# Swapping nanobody residues against an Actinomycetes ABM domain protein

An arginine on one of the target's helices stood out at this site, offering both a charged tip that can donate hydrogen bonds and a long stem for side chains to lie against. The target was an ABM domain-containing protein from Actinomycetes, and the binder was a nanobody. Nothing was tested at the bench, so all structures and binding effects here are a model's predictions.

Target sequence: MITEHALLTVLPGREAEFETAFGQARAIIAAMPGFRELTLSRSIEAPGTYLLLVGWDRLEDHTVGFRQSPEYQRWKALLHHFYDPFPDVTHFRRVY

Starting nanobody: EVQLVESGGGLVQAGGSLRLSCVASGIGANLDLMAWYRQPPGNERDWVATIGIGWTGYADSVKGRFTVSRDNAKNTLYLQMNSLEPEDTATYYCWDILKDIWGQGTLVTVSS

Here is the predicted structure of the unmutated complex.
């Protein structure tokens, strides 16, 4: 299983709106081939920052399957305008 | 089947205003998650604004000048465009995000 990881820095004052929009967007990514799980967590120390973790069967299910899909364009339209700066996305292979 | 029809485009002088409309029709039509895009001549479509339930988002280039809104009783999405500049010249499209349905577009031309 591959874990997609991003720290999302949300525009100050837009956090509640972001959480609402994210709730609306979850179904888009959850319907994708190879999707396993998703958590979104808000930082305690820096409340404008969120931790996004997405589980995928394979790296390509995220980097090619989702990223090149029509669903990704919908995901972007709902969520990307909330971020400043735009997040770095990294991937991890589960060990334990 | 849902259809979207934009209107309200036209020729306007720089500094002017226009209000675009997007009427949604058909079974299952709703305006819960909608966006405006624009396509300048010879270029790709650029995001302008998105409206969801309880929130809106704007491109930096239009923030403070454009306002997206909707009237659910009329199944109509609006884009109020103020302080128009020649760079705003484009074909404007509405988009139903969840259904992935686009309108046919309405042309806005801003003359200097």
């Amino acid at each position: 299983m591959i874990t997609e990881h991003a720290l999302l820095t949300v525009l100050p004052g837009r956090e509640a709106e972001f959480e609402t929009a994210f709730g609306q967007a979850r179904a888009i990514i959850a319907a994708m081939p190879g999707f396993r799980e998703l958590t979104l967590s808000r930082s305690i120390e820096a409340p404008g920052t969120y931790l996004l973790l997405v589980g995928w069967d394979r790296l390509e299910d995220h980097t090619v399957g989702f990223r090149q899909s029509p669903e990704y364009q919908r995901w972007k339209a709902l969520l990307h305008h909330f971020y400043d700066p735009f997040p770095d996305v990294t991937h991890f292979r589960r060990v334990y | 089947e849902v259809q979207l029809v934009e209107s309200g485009g036209g020729l306007v002088q720089a500094g002017g205003s226009l209000r675009l409309s997007c009427v949604a029709s058909g079974i299952g039509a709703n305006l819960d998650l909608m966006a405006w895009y624009r396509q300048p001549p010879g270029n790709e479509r650029d995001w302008v604004a998105t409206i969801g339930i309880g929130w809106t988002g704007y491109a930096d280039s239009v923030k403070g000048r454009f306002t997206v809104s909707r009237d659910n009783a009329k199944n109509t999405l609006y884009l109020q465009m103020n302080s128009l500049e020649p760079e705003d010249t484009a074909t404007y499209y509405c988009w139903d995000i969840l259904k992935d349905i686009w309108g046919q577009g309405t042309l806005v031309t801003v003359s200097s």

Numbering runs sequentially along each chain, with no antibody scheme. At the start, the binder's CDR3 residues W95, I97 and L98 gathered around that arginine, target R74. In CDR2, W55 lay among target E17, T20, A21, L78, H81 and F82 and hydrogen-bonded to Q24. Every swap below was in the binder, and the starting design was the first lead.

## T50S, I53L, G54A and W95Y

This mutant was a far poorer predicted binder than the start. Binder T50 had hydrogen-bonded to the backbone of target A77, and W95 had rested on target Q73 and R74. The model could not place the mutant reliably, and no single swap could be blamed.

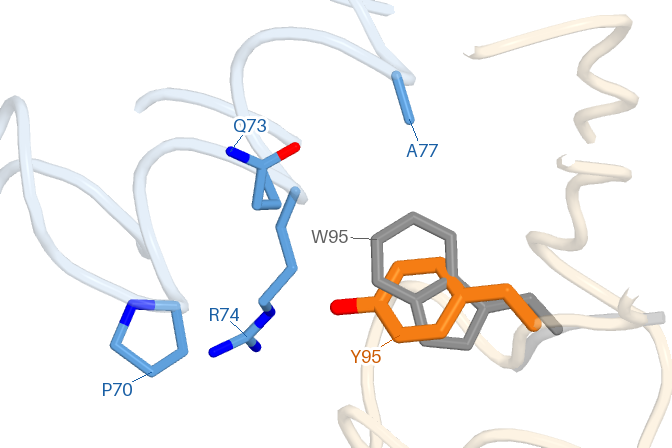
W95Y beside target Q73, R74 and A77, with the old side chain gray, the new one orange and target residues blue. Only one of the repeated predictions is pictured each time, with dashes for its possible hydrogen bonds; the text follows the consensus of the predictions, so the two can differ.

## N30S, G57F, I97L and L98D

These swaps were predicted to diminish binding sharply, leaving no dependable pose. Binder L98 had leaned on target I28, so a charged aspartate plausibly suited that greasy spot badly, though the other swaps may have contributed.

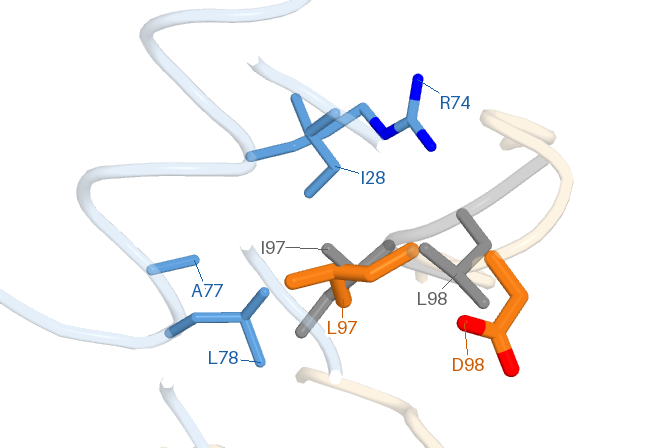
I97L and L98D near target I28, R74 and L78.

## I97L

Alone, I97L was expected to hurt. Isoleucine had nestled against target R74 and L78, with its backbone bonded to R74. Leucine branches farther from the backbone and may have fitted differently, but its placement was uncertain.

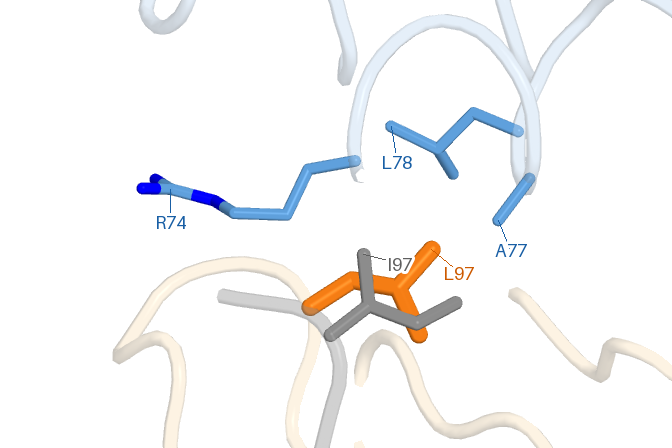
I97L with target R74, A77 and L78.

## T50F

The T50F mutant was much less likely to bind, by the model. Phenylalanine lacks the hydroxyl needed for the bond to target A77, and its ring may have crowded the helix. No convincing complex emerged.

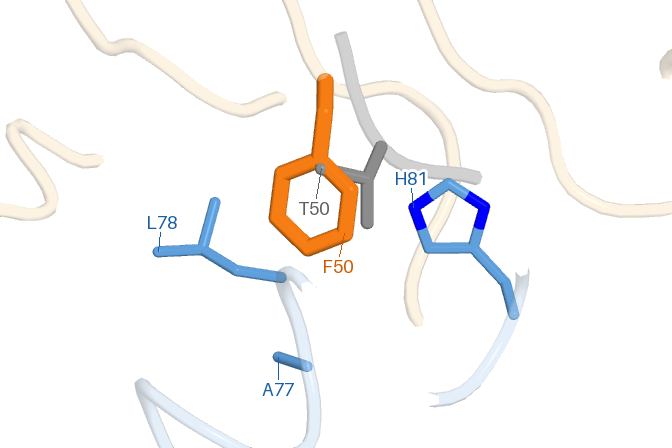
T50F next to target A77, L78 and H81.

## L31T, L33I, W55F and D100G

Together these gave a better predicted binder, which became the current lead. Binder I33 kept leucine's contacts with target Q24 and L78, T31 stayed off the interface, and G100 grazed target R74. F55 gave up tryptophan's hydrogen bond to target Q24 and its packing against T20 and H81, while the backbone of binder I53 picked up a bond to Q24. The credit belonged to the set as a whole.

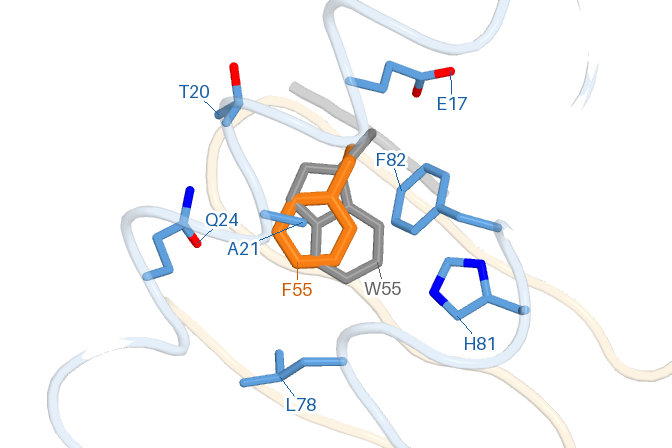
W55F among target E17, T20, A21, Q24, L78, H81 and F82.

## G54N

With G54N, the modelled interaction got much weaker. Asparagine only brushed target E17, while target Q24 lost both its bond to binder I53 and its contact with F55. New packing against target A77 and H81 did not compensate. Glycine may have allowed a CDR2 turn that asparagine disturbed.

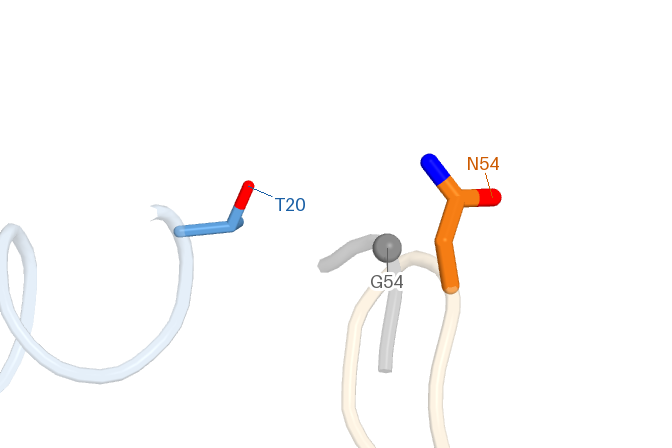
G54N near target T20.

## T56E, W95H, K99E and G100D

This combination was expected to hurt badly. Binder E56 kept the backbone bond to target R14, and H95 and D100 both met target R74. However, the Q24 contacts of binder I53 and F55 disappeared, and L98 left target I28. Adding acids near two target arginines was not enough to carry this set.

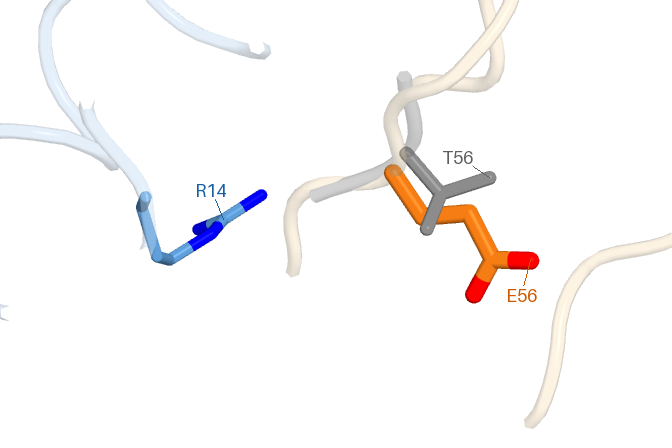
T56E beside target R14.

## I97L alongside F55

On the current lead, I97L again made a poorer predicted binder. Leucine kept the backbone bond to target R74 and the packing against R74 and L78, and it also reached A77. The contacts did not explain the loss.

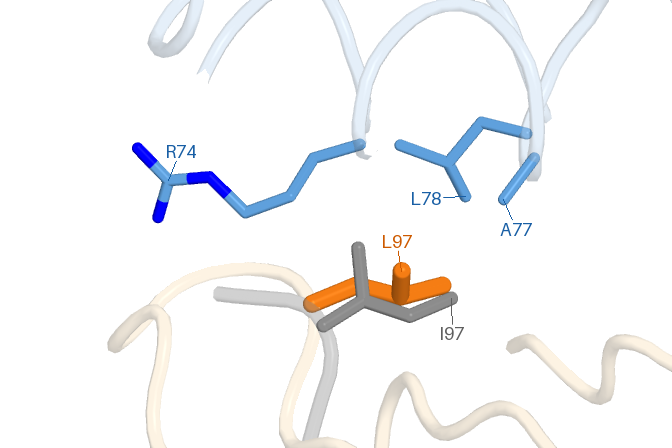
I97L against target R74, A77 and L78.

## I53T

I53T was predicted to diminish binding. The backbone bond from this position to target Q24 vanished, as did the contact between binder F55 and Q24. Threonine has the same backbone atoms, so the smaller, more polar side chain presumably shifted how the loop sat.

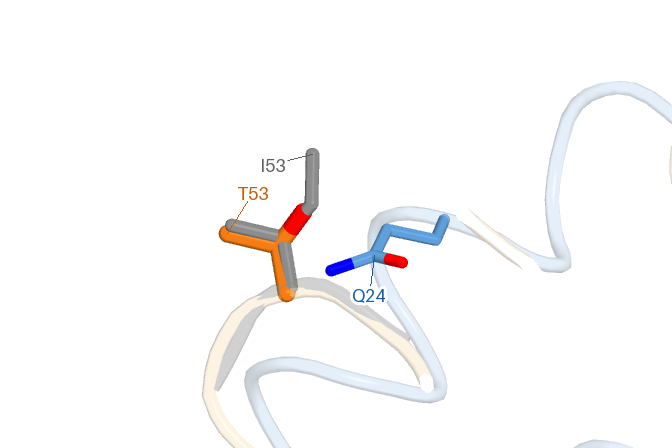
I53T near target Q24.

## W95Q

W95Q was predicted to boost binding and was carried forward. Glutamine stayed against target R74 but let go of Q73. Elsewhere, binder W47 gained target A77 and F55 gained H81, although I53 and F55 lost their hold on target Q24. A slimmer side chain may have let the nanobody settle closer to the helix bearing A77 and H81.

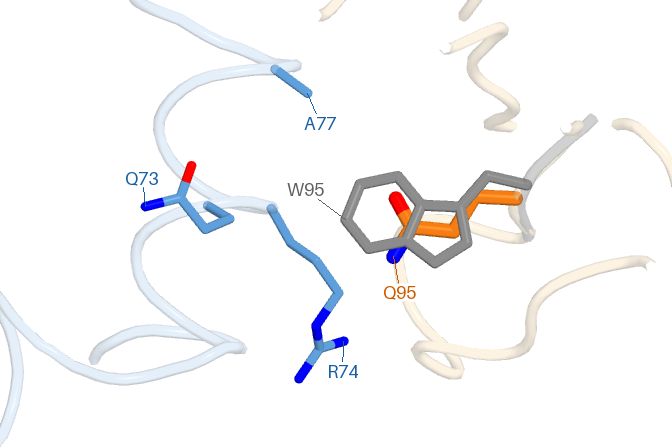
W95Q with target Q73, R74 and A77.

## I33V, I53L, G54Q and F55G

By the model, this mutant was far less likely to bind, and its pose was unresolved. F55G deleted a ring that had touched target E17, A21, L78, H81 and F82. That was a likely cause, though the loss of glycine at 54 was also suspect.

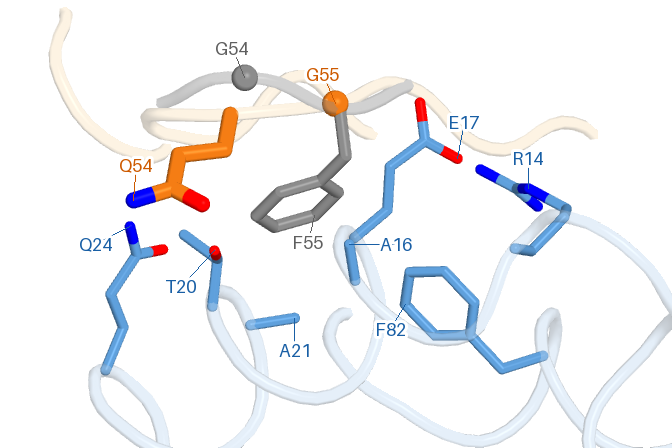
F55G and G54Q overlaid on the earlier design's pose, near target E17, A21, Q24 and F82.

## F55W and I97L

The modelled interaction got stronger with this pair, and the mutant became the current lead. Tryptophan regained target T20 and the hydrogen bond to Q24, which phenylalanine's ring cannot make. Binder L97 added target A77. Since I97L alone had twice been unfavorable, F55W was the likelier contributor, but it was not tried separately, and leucine might have behaved differently alongside Q95.

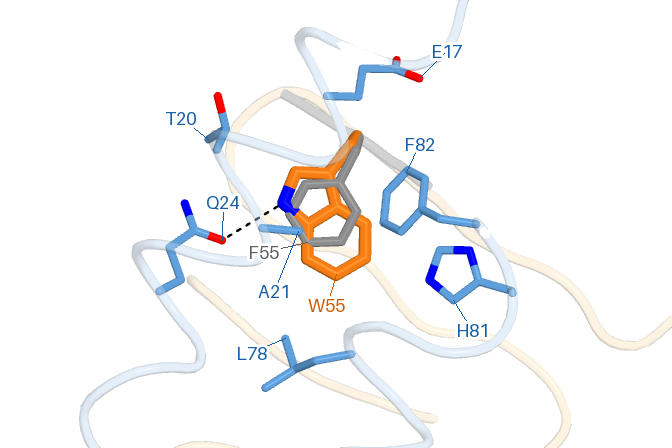
F55W among target E17, T20, A21, Q24, L78, H81 and F82.

## D96S and L97F

These swaps produced a much poorer predicted binder that could not be docked with confidence. Binder L97 had fitted against target R74, A77 and L78, where a rigid ring may have been too bulky. D96S also removed a negative charge near R74.

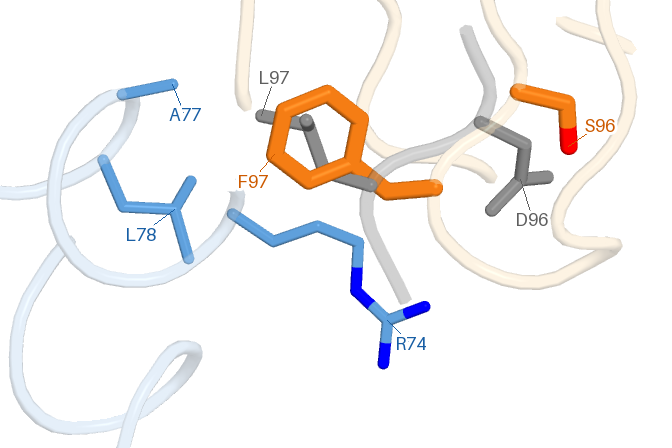
L97F and D96S by target R74, A77 and L78.

## T50K, I53V, D96S and L98V

This set was expected to hurt greatly. A long, charged lysine replaced the threonine bonded to target A77, and valine shortened the side chain that had reached target I28. Either could have mattered, but there was no trustworthy pose to inspect.

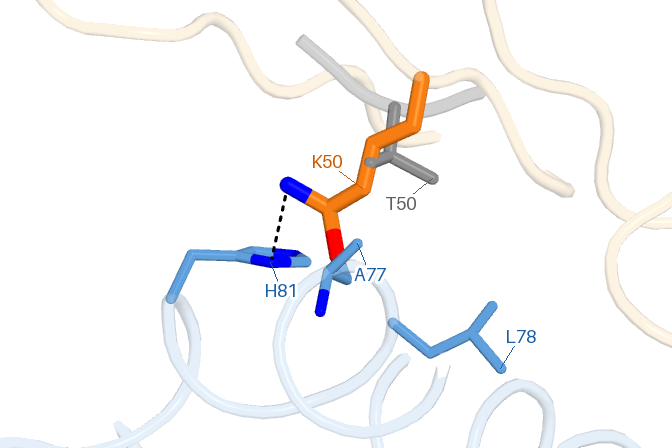
T50K near target A77, L78 and H81.

## G54N alongside W55

On this lead, G54N made binding less likely, by the model. Asparagine merely skimmed target E17 and T20, and binder W55 lost its hydrogen bond to Q24. As before, the cost seemed to fall on a neighbor's contact with Q24.

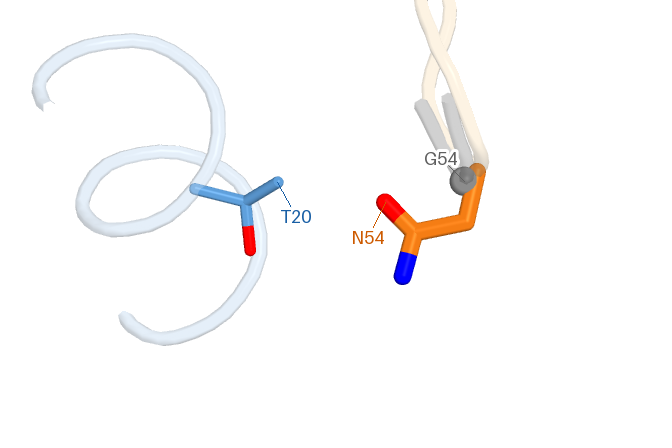
G54N beside target T20.

## G52E and L97T

The pair was predicted to diminish binding severely, with no settled pose. Glutamate added bulk and charge where binder G52 had just grazed target Q24. Threonine offered less nonpolar surface to target A77 and L78, so both swaps were plausible culprits.

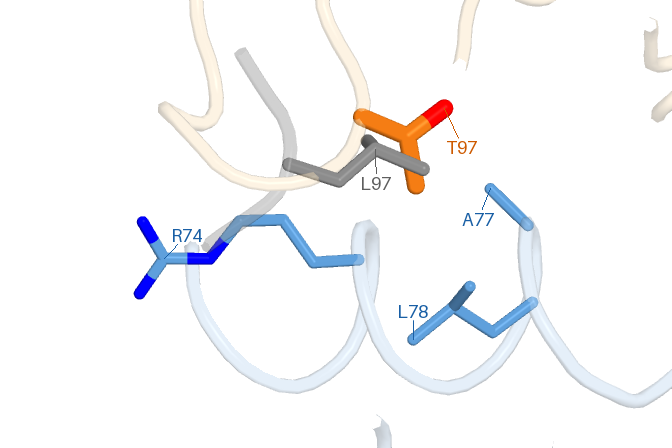
L97T with target R74, A77 and L78.

## I53E, W55F, G57F and Q95W

Here the modelled interaction got far weaker, and the binding geometry was uncertain. The set removed the binder's tryptophan donor to target Q24 and undid the favorable W95Q swap. It also put a charge and an extra ring into CDR2, and these effects could not be separated.

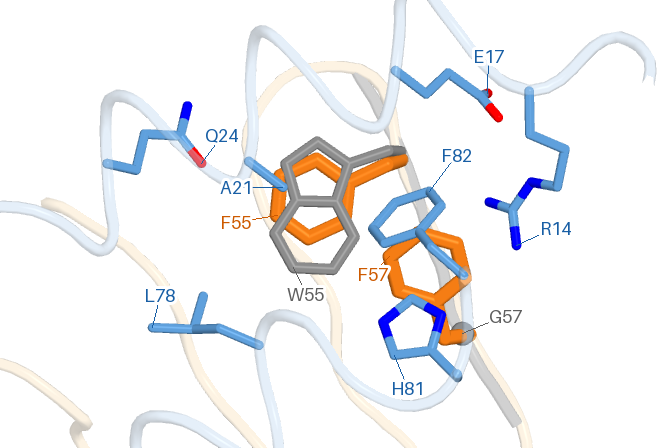
W55F and G57F overlaid on the earlier design's pose, with target R14, Q24, L78, H81 and F82.

## G52P

G52P alone gave a far poorer predicted binder, with no reliable placement. Glycine had made only glancing contact with target Q24, so proline's bulk or restricted backbone probably distorted the loop carrying binder W55.

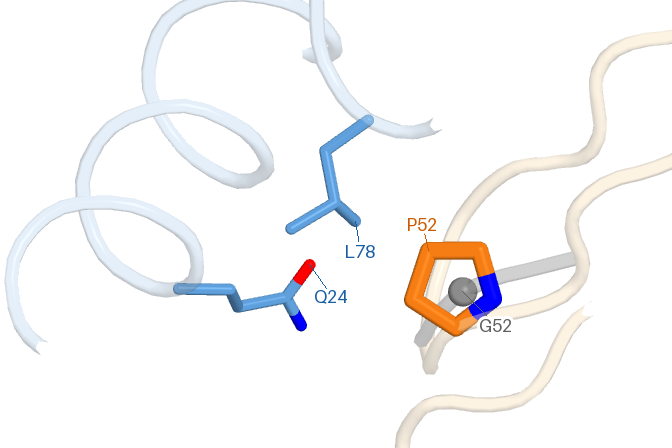
G52P near target Q24 and L78.

## L97D and G100D

The double aspartate mutant was much less likely to bind, by the model, and yielded no credible complex. Although target R74 was close, binder L97 had also covered nonpolar A77 and L78. Burying a carboxylate there probably cost more than any attraction repaid, though G100D may have shared the blame.

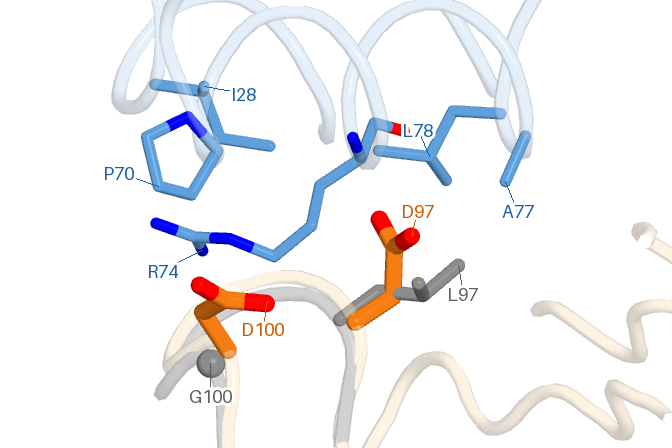
L97D and G100D overlaid on the earlier design's pose, near target I28, R74, A77 and L78.

## The final design and what this target wants

The best design was the lead produced by F55W and I97L, a far better predicted binder than the start. It carried L31T, L33I, W95Q, I97L and D100G, with position 55 back at tryptophan.

Final nanobody: EVQLVESGGGLVQAGGSLRLSCVASGIGANTDIMAWYRQPPGNERDWVATIGIGWTGYADSVKGRFTVSRDNAKNTLYLQMNSLEPEDTATYYCQDLLKGIWGQGTLVTVSS

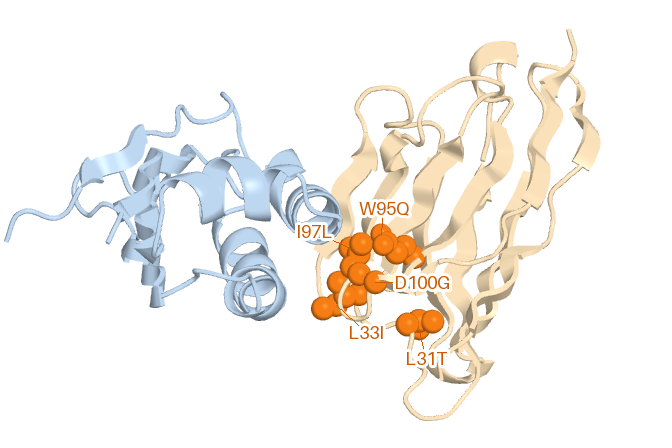
The whole final complex, with the target pale blue, the binder pale orange and side chains that differ from the start as orange spheres.

The predictions favored a large aromatic at binder position 55, spanning the target's E17 to Q24 stretch and L78, H81 and F82. Phenylalanine served, but the best design used tryptophan, which also bonded to Q24. Glycines at binder positions 52 and 54 were preferred to every replacement tried, probably for loop shape.

Around target R74, the favored arrangement used backbone hydrogen bonds from binder positions 97 and 98, whose aliphatic side chains covered target A77, L78 and I28. Leucine was never shown to beat isoleucine at 97 by itself, whereas glutamine did beat tryptophan at 95. The remaining support came from binder I33 on target Q24 and L78, W47 on A77 and H81, the small, hydrogen-bonding T50 at A77, and the T56 backbone at R14.

The predictions argued against bulk at binder position 50, proline at 52 and threonine at 53. Less directly, since these came only in combinations, they also disfavored acids at 97 or 98 and removal of the ring at 55.